# Fitting a helical minibinder to a transcriptional repressor

A surface that mixes charged and hydrophobic groups poses a problem of compensation. Covering its nonpolar parts is generally favorable, but any polar group covered along with them loses water and needs a new partner. The site considered here, on a transcriptional repressor from Actinomycetota, set arginines and glutamates among aromatic and aliphatic side chains.

Target sequence, possibly a single domain of the protein: MVTRAYAVAVNLEVELRTHGYRVTTARRVVWNILSATGEHLTAPTITSRVHAVDPSINSASVYRALTLFAELGLVRESRYDDASTWEPFHDDAAIHLVCSECGQVMHHDTELVPRLRRAIQVTTDFAPDEIDVRVSGRCDHCPAESST

Starting minibinder, 73 residues: SLRALRRALRTPEAMREATEPFRAPHRRARRFFERNPDIGLSPEQKQAVLDALEDVEDAFFDWVPRPDSDDDQ

Predicted structure:
Amino acid sequence: MVTRAYAVAVNLEVELRTHGYRVTTARRVVWNILSATGEHLTAPTITSRVHAVDPSINSASVYRALTLFAELGLVRESRYDDASTWEPFHDDAAIHLVCSECGQVMHHDTELVPRLRRAIQVTTDFAPDEIDVRVSGRCDHCPAESST
Amino acid sequence: SLRALRRALRTPEAMREATEPFRAPHRRARRFFERNPDIGLSPEQKQAVLDALEDVEDAFFDWVPRPDSDDDQ
Repeated sequence: MVTRAYAVAVNLEVELRTHGYRVTTARRVVWNILSATGEHLTAPTITSRVHAVDPSINSASVYRALTLFAELGLVRESRYDDASTWEPFHDDAAIHLVCSECGQVMHHDTELVPRLRRAIQVTTDFAPDEIDVRVSGRCDHCPAESST
Repeated sequence: SLRALRRALRTPEAMREATEPFRAPHRRARRFFERNPDIGLSPEQKQAVLDALEDVEDAFFDWVPRPDSDDDQ
């Protein structure tokens, strides 16, 4: 069984050219790093991995690539507390479950998001480009008792 | 004053919002060309404008403080 974490059918070159942007080495390397992992990564972590592949790519180019990808809808920037994490955008992607105690972000795949999209399209004149569902709660690793 | 403005814009989100017009001239020009196909520019001329604006965005980006920059050290 092929895991769907790496089955995103995004052609970076096509996406960049469609929006009139050039394809650069930094953009290819950053994209490959994000596409190869199912984890949410911080920009310093991405930069470290980029330097392992091509040490000539500076951190400004990494941040530029991430910002551009977010503008194009290819990645999602998630901000929690004082840090940003980045992940490839998944159309009709999972619900984000956020633990209010420890800040862990979990993904839950569900057909409810595509159903919500269809419901909006059928019942309104609105055409959603993106649906982002966040659920706040408490994860299994955080005890419910707060006697201390 | 400029010092007061920089203090007010110290959050990453506020800084991104204040600099948004400078971060999107390429997208604005591309959307303008899409909305105005009869402006008398060839596809090559339009792409040359977009390439120039991409260079401007790249230069400007090196200028603006980043939210998770390596100046945390």

All structures were modeled, and every verdict on binding was a prediction drawn from them, not a measurement. The starting design had no reliable placement on the target. Each variant was made from the best design so far, the incumbent, and compared with it.

## The acidic stretch of helix 3

Asp55Glu, in the binder's third helix, ranked worse than the starting design. The substitution kept the negative charge and lengthened the side chain by one methylene group. Neither design could be placed with confidence, so no contact could account for the difference.

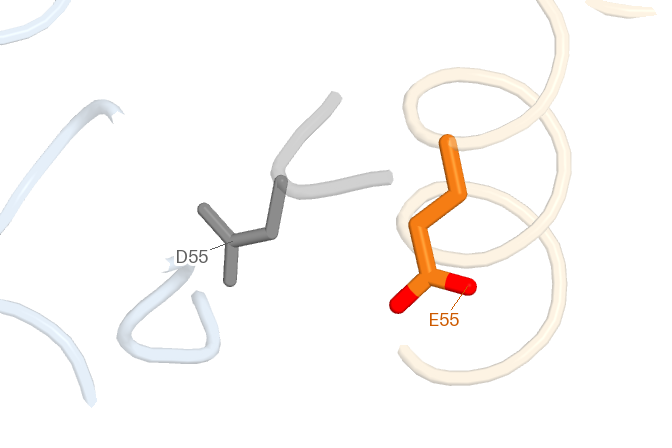
Close-up of Asp55Glu, with the old side chain gray and the new one orange; target residues, blue in these views, are here too distant to be drawn. The close-ups each come from a single predicted structure, whose polar contacts are dashed; only those that persist from model to model count as bonds in the text.

Glu57Gln, in the same helix, ranked far better and became the incumbent. Exchanging a carboxylate for a neutral amide of similar size gave a defined complex, in which Gln57 only grazed target Arg64. So slight a contact hardly explained the gain, although an amide may have been less costly to withdraw from water in this acidic stretch.

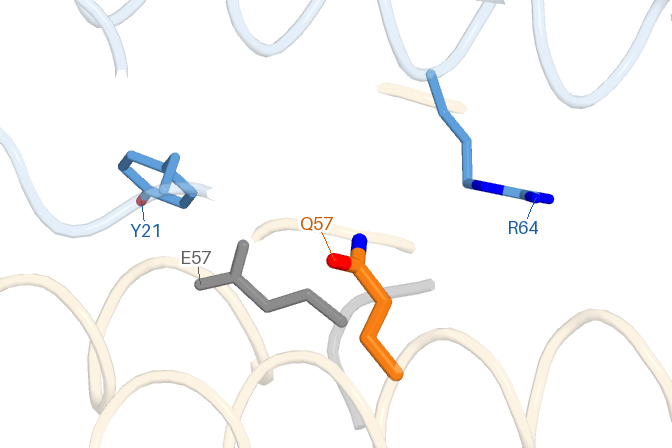
Glu57Gln with target Tyr21 and Arg64.

## Helices 1 and 2 and the tail

Leu9Gly, in helix 1, was strongly disfavored by the calculation. Leu9 had made only glancing contact with target Tyr63, yet the variant had no reliable placement. Glycine lacks a side chain and makes a helix more flexible, so the damage may have been to the binder's own fold.

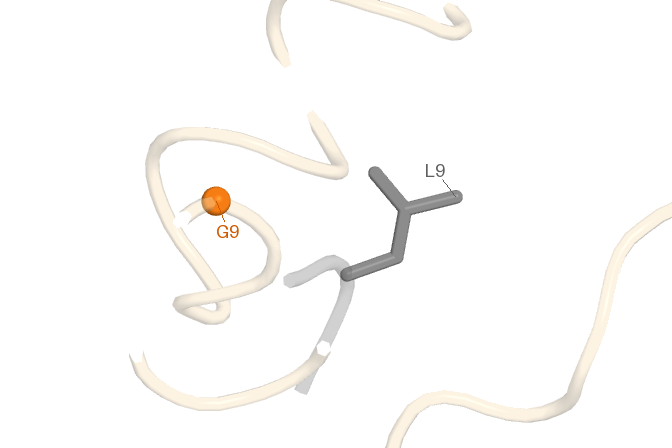
Leu9Gly, with no target residue near enough to be drawn.

With Arg30Glu, in helix 2, computed binding went down sharply. Arg30 had rested against target His19 and hydrogen-bonded to its backbone, whereas the variant gave no well-defined complex. Glutamate is shorter and cannot donate a hydrogen bond to a backbone carbonyl, which probably made it a poor partner for this target loop.

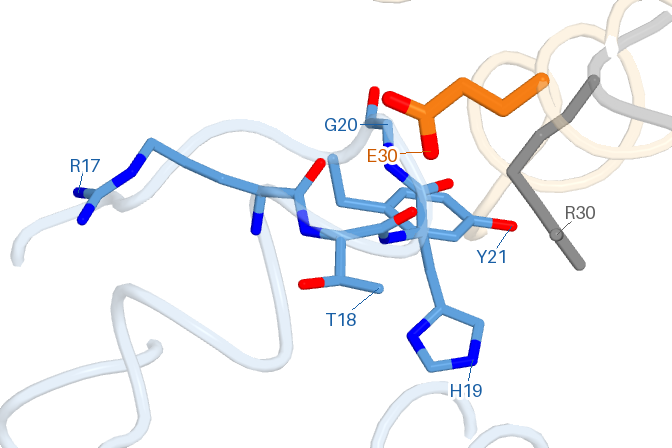
Arg30Glu beside target residues Arg17 through Tyr21.

Glu20Arg, also in helix 2, ranked worse. Glu20 had lain near the like charge of target Glu71, but the arginine formed no salt bridge there, nor any lasting target contact. Binder Gln57 gained packing against target Arg64, while the backbone of binder Arg10 lost its hydrogen bond to target Tyr63. Reversing an apparently repulsive charge had not created an attractive pair.

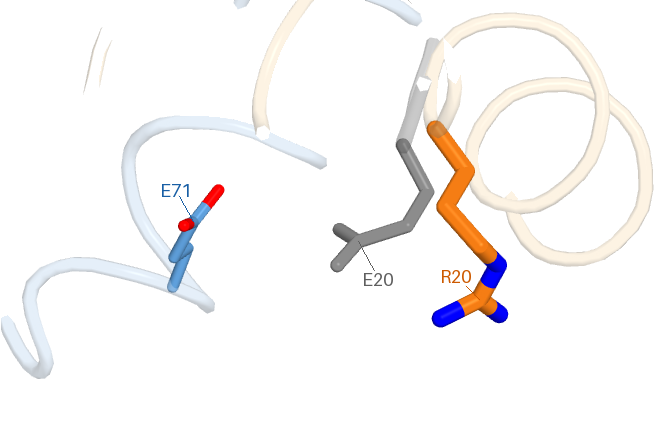
Glu20Arg with target Glu71.

Pro67Asn, in the tail beyond helix 3, was predicted to be highly deleterious. The proline had merely brushed target Asn58, too little to explain why the variant could no longer be placed with confidence. Its ring may have served to restrain the backbone of the tail.

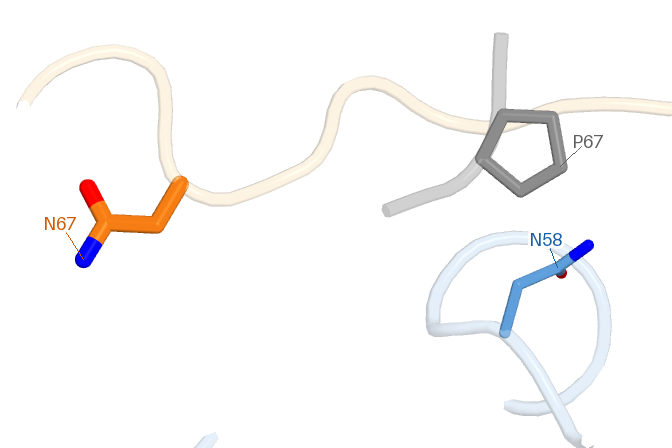
Pro67Asn with target Asn58.

## Helix 3 opposite target Arg22 and Arg64

Phe61Leu ranked far worse. Both side chains lay against target Arg64, but with leucine the binder shifted. Its Met15 lost contact with target Ala60 and Arg64, and its Glu13 lost a hydrogen bond to target Ser84, although the backbone of its Asp51 gained one to target Arg22. A broad aromatic ring suits packing against arginine and may have set the position of the whole binder.

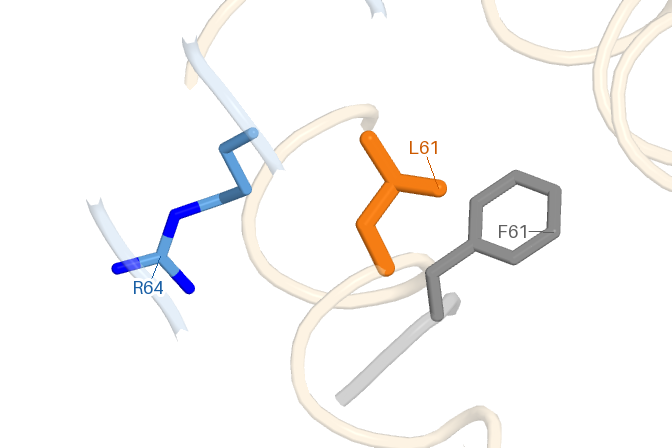
Phe61Leu with target Arg64.

The calculation strongly disfavored Asp51Asn. Asp51 had leaned on target Arg22, and with the neutral amide no dependable complex emerged. Lost attraction to the arginine was a tempting explanation, but one substitution could not establish that the position required a charge.

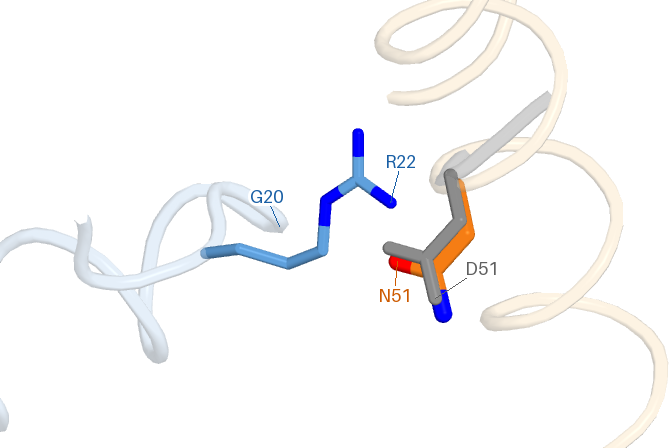
Asp51Asn with target Gly20 and Arg22.

Glu54Met sent computed binding steeply down. Glu54 had formed salt bridges with target Arg22 and Arg27, hydrogen-bonded to the Arg22 backbone, and packed against Tyr21 and Arg22. Methionine kept only the Tyr21 contact. Binder Gln47 now touched target Gly20 and binder Asp51 paired with Arg22, but these gains apparently could not replace a carboxylate that satisfied side chains and backbone together.

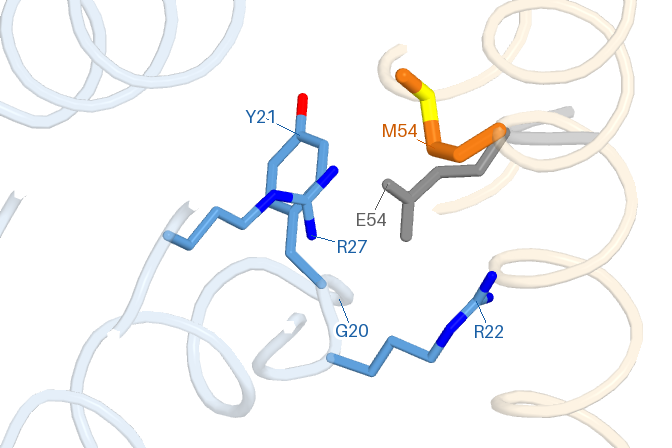
Glu54Met with target Gly20, Tyr21, Arg22 and Arg27.

## The start of helix 2 opposite target Glu77

Arg16Lys was predicted to be deleterious. Lysine preserved the positive charge and the packing against target Thr67, but not the salt bridge to target Glu77. Hydrogen bonds from binder Arg10 to target Tyr63 and from binder Glu13 to target Ser84 also disappeared. The longer reach and forked tip of arginine probably mattered here.

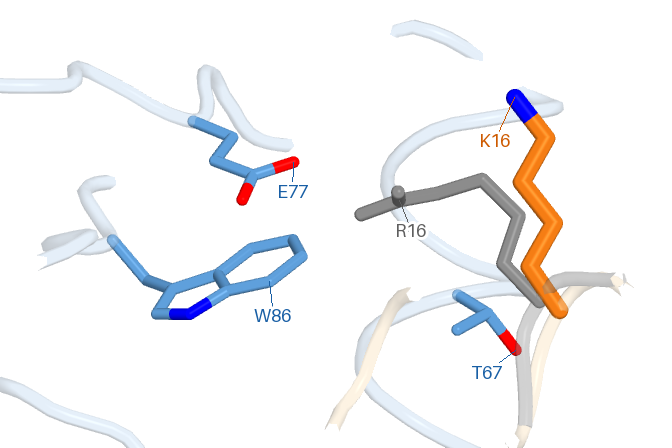
Arg16Lys with target Thr67, Glu77 and Trp86.

Glu13Arg, one turn earlier, ranked far worse. Although near the like charge of target Glu77, Glu13 had made a salt bridge with Arg79 and a hydrogen bond to Ser84. Arginine lost both and brought a positive charge near Arg79, while binder Met15 and Thr19 came away from target Arg64. In this incumbent, the acid's partners seemed to outweigh its unfavorable neighbor.

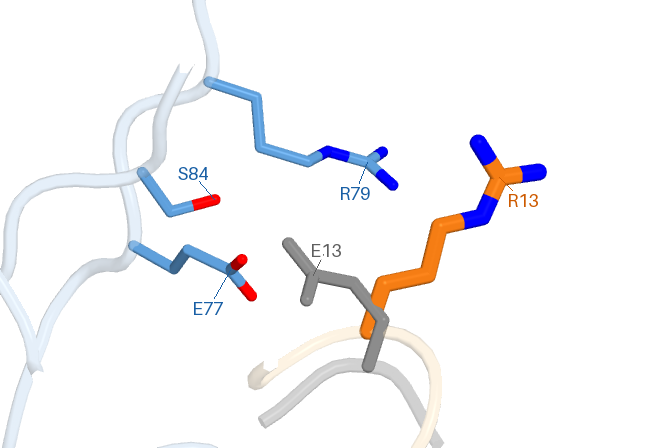
Glu13Arg with target Glu77, Arg79 and Ser84.

## Along the target helix from Ala60 to Glu71

Pro65Phe, at the end of helix 3, was favored by the calculation and joined Gln57 in the incumbent. Where proline had skimmed target Ala60, phenylalanine packed against Ser59, Ala60 and Tyr63. The binder shifted, giving its Asp51 a salt bridge and a backbone hydrogen bond to target Arg22, and its Glu54 a salt bridge to Arg64.

Binder Glu13 also moved clear of target Glu77, while binder Arg10 and Pro12 lost their respective contacts with Tyr63 and Ala43. The gain plausibly came from both the larger covered surface and the improved charge pairing.

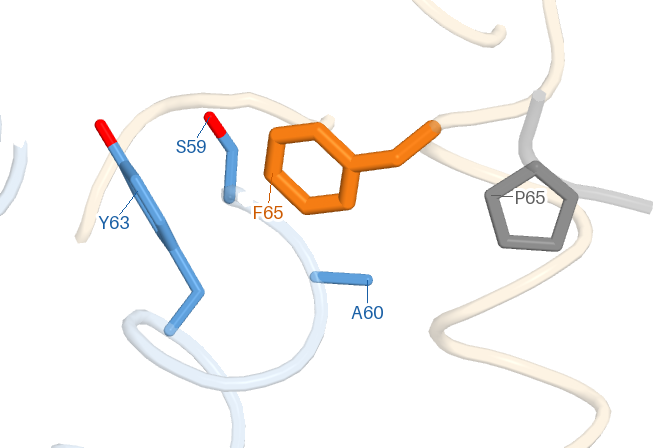
Pro65Phe with target Ser59, Ala60 and Tyr63.

With Arg23Met, in helix 2, computed binding went up, and this substitution too was carried forward. Methionine gave up a salt bridge to target Glu71 but kept the packing against Thr67 and Glu71 and added Leu68. A flexible nonpolar chain may have suited this patch better, since water competes strongly with surface ion pairs.

Elsewhere, binder Met15 reached target Trp86, Thr19 met target Thr67, and Gln57 hydrogen-bonded to target Tyr21. Binder Glu13 lost its salt bridge to Arg79, and Phe65 its contact with Ser59.

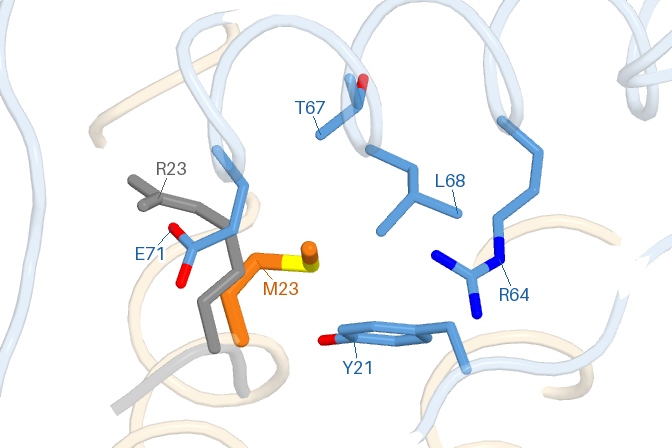
Arg23Met with target Tyr21, Arg64, Thr67, Leu68 and Glu71.

## The periphery and the target loop around Tyr21

Ala8Leu, in helix 1, was predicted to be neutral and was not kept. Neither side chain made a persistent target contact, so the added hydrophobic bulk apparently had nothing on the target to cover. Binder Met15 lost its contact with target Trp86 at no evident cost.

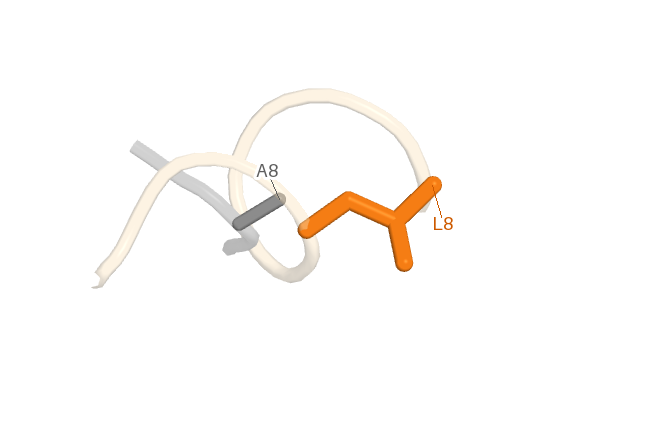
Ala8Leu, with no target residue within drawing distance.

His26Phe, in helix 2, ranked far worse. His26 had packed against target Gly20 and Tyr21, hydrogen-bonding to the Gly20 backbone and to Tyr21. The variant had no reliable placement. Phenylalanine retained a ring but lacked the imidazole nitrogens, suggesting that this loop needed a polar partner, though the greater bulk may also have hurt.

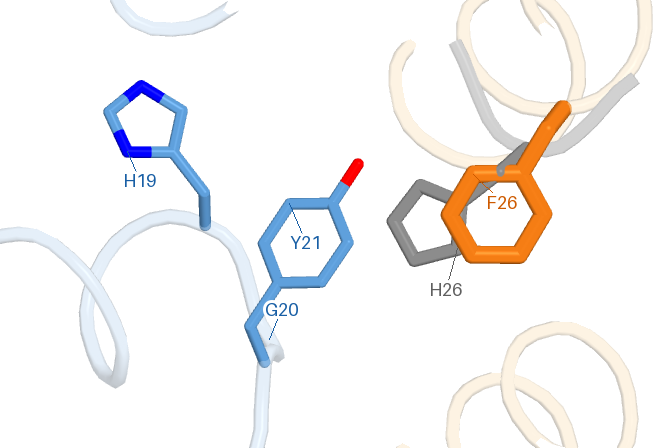
His26Phe with target His19, Gly20 and Tyr21.

Asp51Tyr, in helix 3, left computed binding about the same, and the incumbent stood. Tyrosine packed against target Arg22 in place of the salt bridge and backbone hydrogen bond. Binder Pro12, Met15 and Gln47 lost their respective contacts with target Glu77, Trp86 and Gly20. Laying a ring against the arginine may have offset these losses.

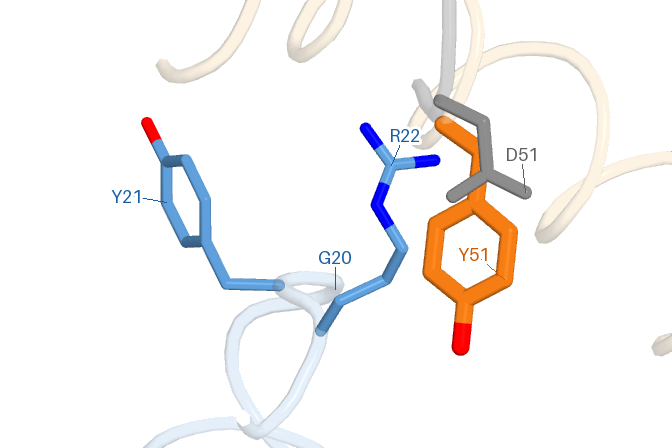
Asp51Tyr with target Gly20, Tyr21 and Arg22.

Glu20Leu, in helix 2, was disfavored. It removed the like charge near target Glu71, but leucine found no stable partner. Binder Glu13 and Phe65 gained packing against target Arg79 and Ser59, while binder Pro12, Met15 and Met23 lost theirs against Glu77, Trp86 and Thr67. As arginine had also ranked worse here, Glu20 perhaps supported the binder's own structure; its direct contacts offered no explanation.

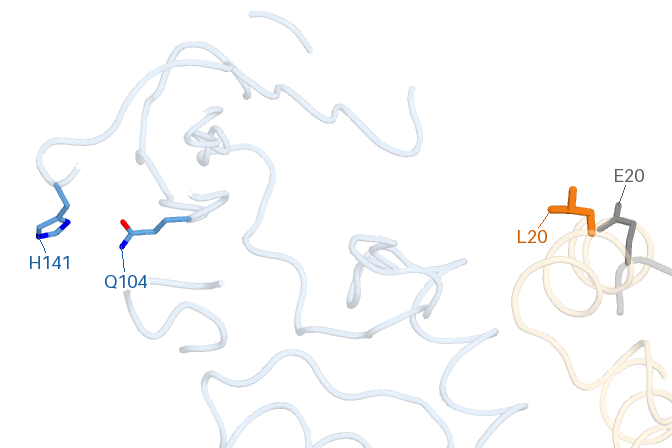
Glu20Leu with target Gln104 and His141.

Asp51Ser, in helix 3, ranked worse. The residue's backbone still hydrogen-bonded to target Arg22, but the salt bridge was gone, even as binder Glu13 regained one with target Arg79. Taken with asparagine and tyrosine, this suggested that Arg22 could be met by a negative charge or a large ring, and that small neutral side chains supplied neither.

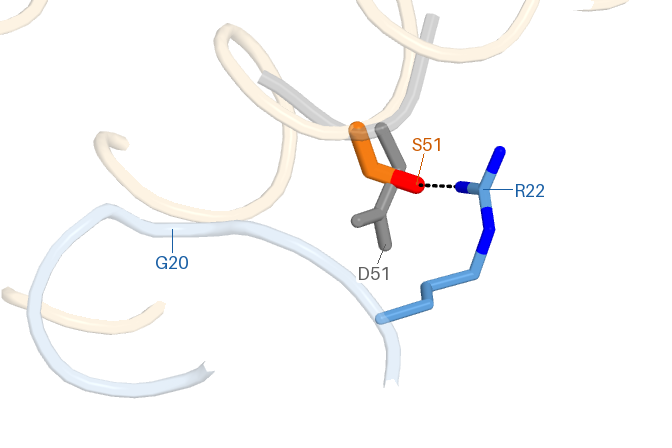
Asp51Ser with target Gly20 and Arg22.

## The interface as a whole

The best design was Arg23Met/Glu57Gln/Pro65Phe, which ranked far better than the start and had a confidently predicted interface.

Its sequence: SLRALRRALRTPEAMREATEPFMAPHRRARRFFERNPDIGLSPEQKQAVLDALEDVQDAFFDWVFRPDSDDDQ

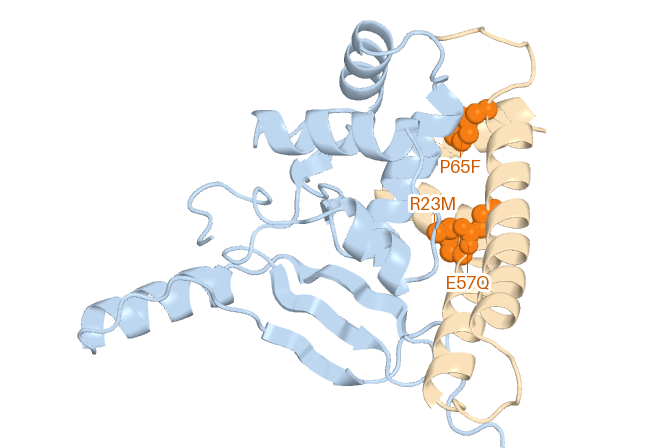
The whole complex, with the target pale blue, the binder pale orange and the side chains that differ from the start as orange spheres.

The predictions favored a binder that met target Arg22, Arg27 and Arg64 with an acidic face on helix 3. Binder Glu54 and Asp58 paired with all of these arginines, and Asp51 and Asp55 with Arg22. Position 51 also tolerated tyrosine, while position 57 preferred glutamine to glutamate, the amide ultimately hydrogen-bonding to target Tyr21 and Arg64. Against target His19 to Tyr21, the favored side chains were the hydrogen-bond donors His26 and Arg30.

Along the target helix, the calculation preferred substantial nonpolar side chains: binder Phe65 over Ala60 and Tyr63, Phe61 over Tyr63, Arg64 and Thr67, and Met23 over Thr67, Leu68 and Glu71.

The predictions argued against replacing binder His26 or Glu54 with nonpolar groups, reversing the charges at 13, 20 or 30, and putting small neutral residues at 51. They also discouraged treating Leu9, Glu20 or Pro67 as dispensable merely because these made little target contact. Even Arg16Lys, Asp55Glu and Phe61Leu were disfavored, so keeping a side chain's charge or hydrophobicity was not enough to preserve computed binding when its reach or shape changed.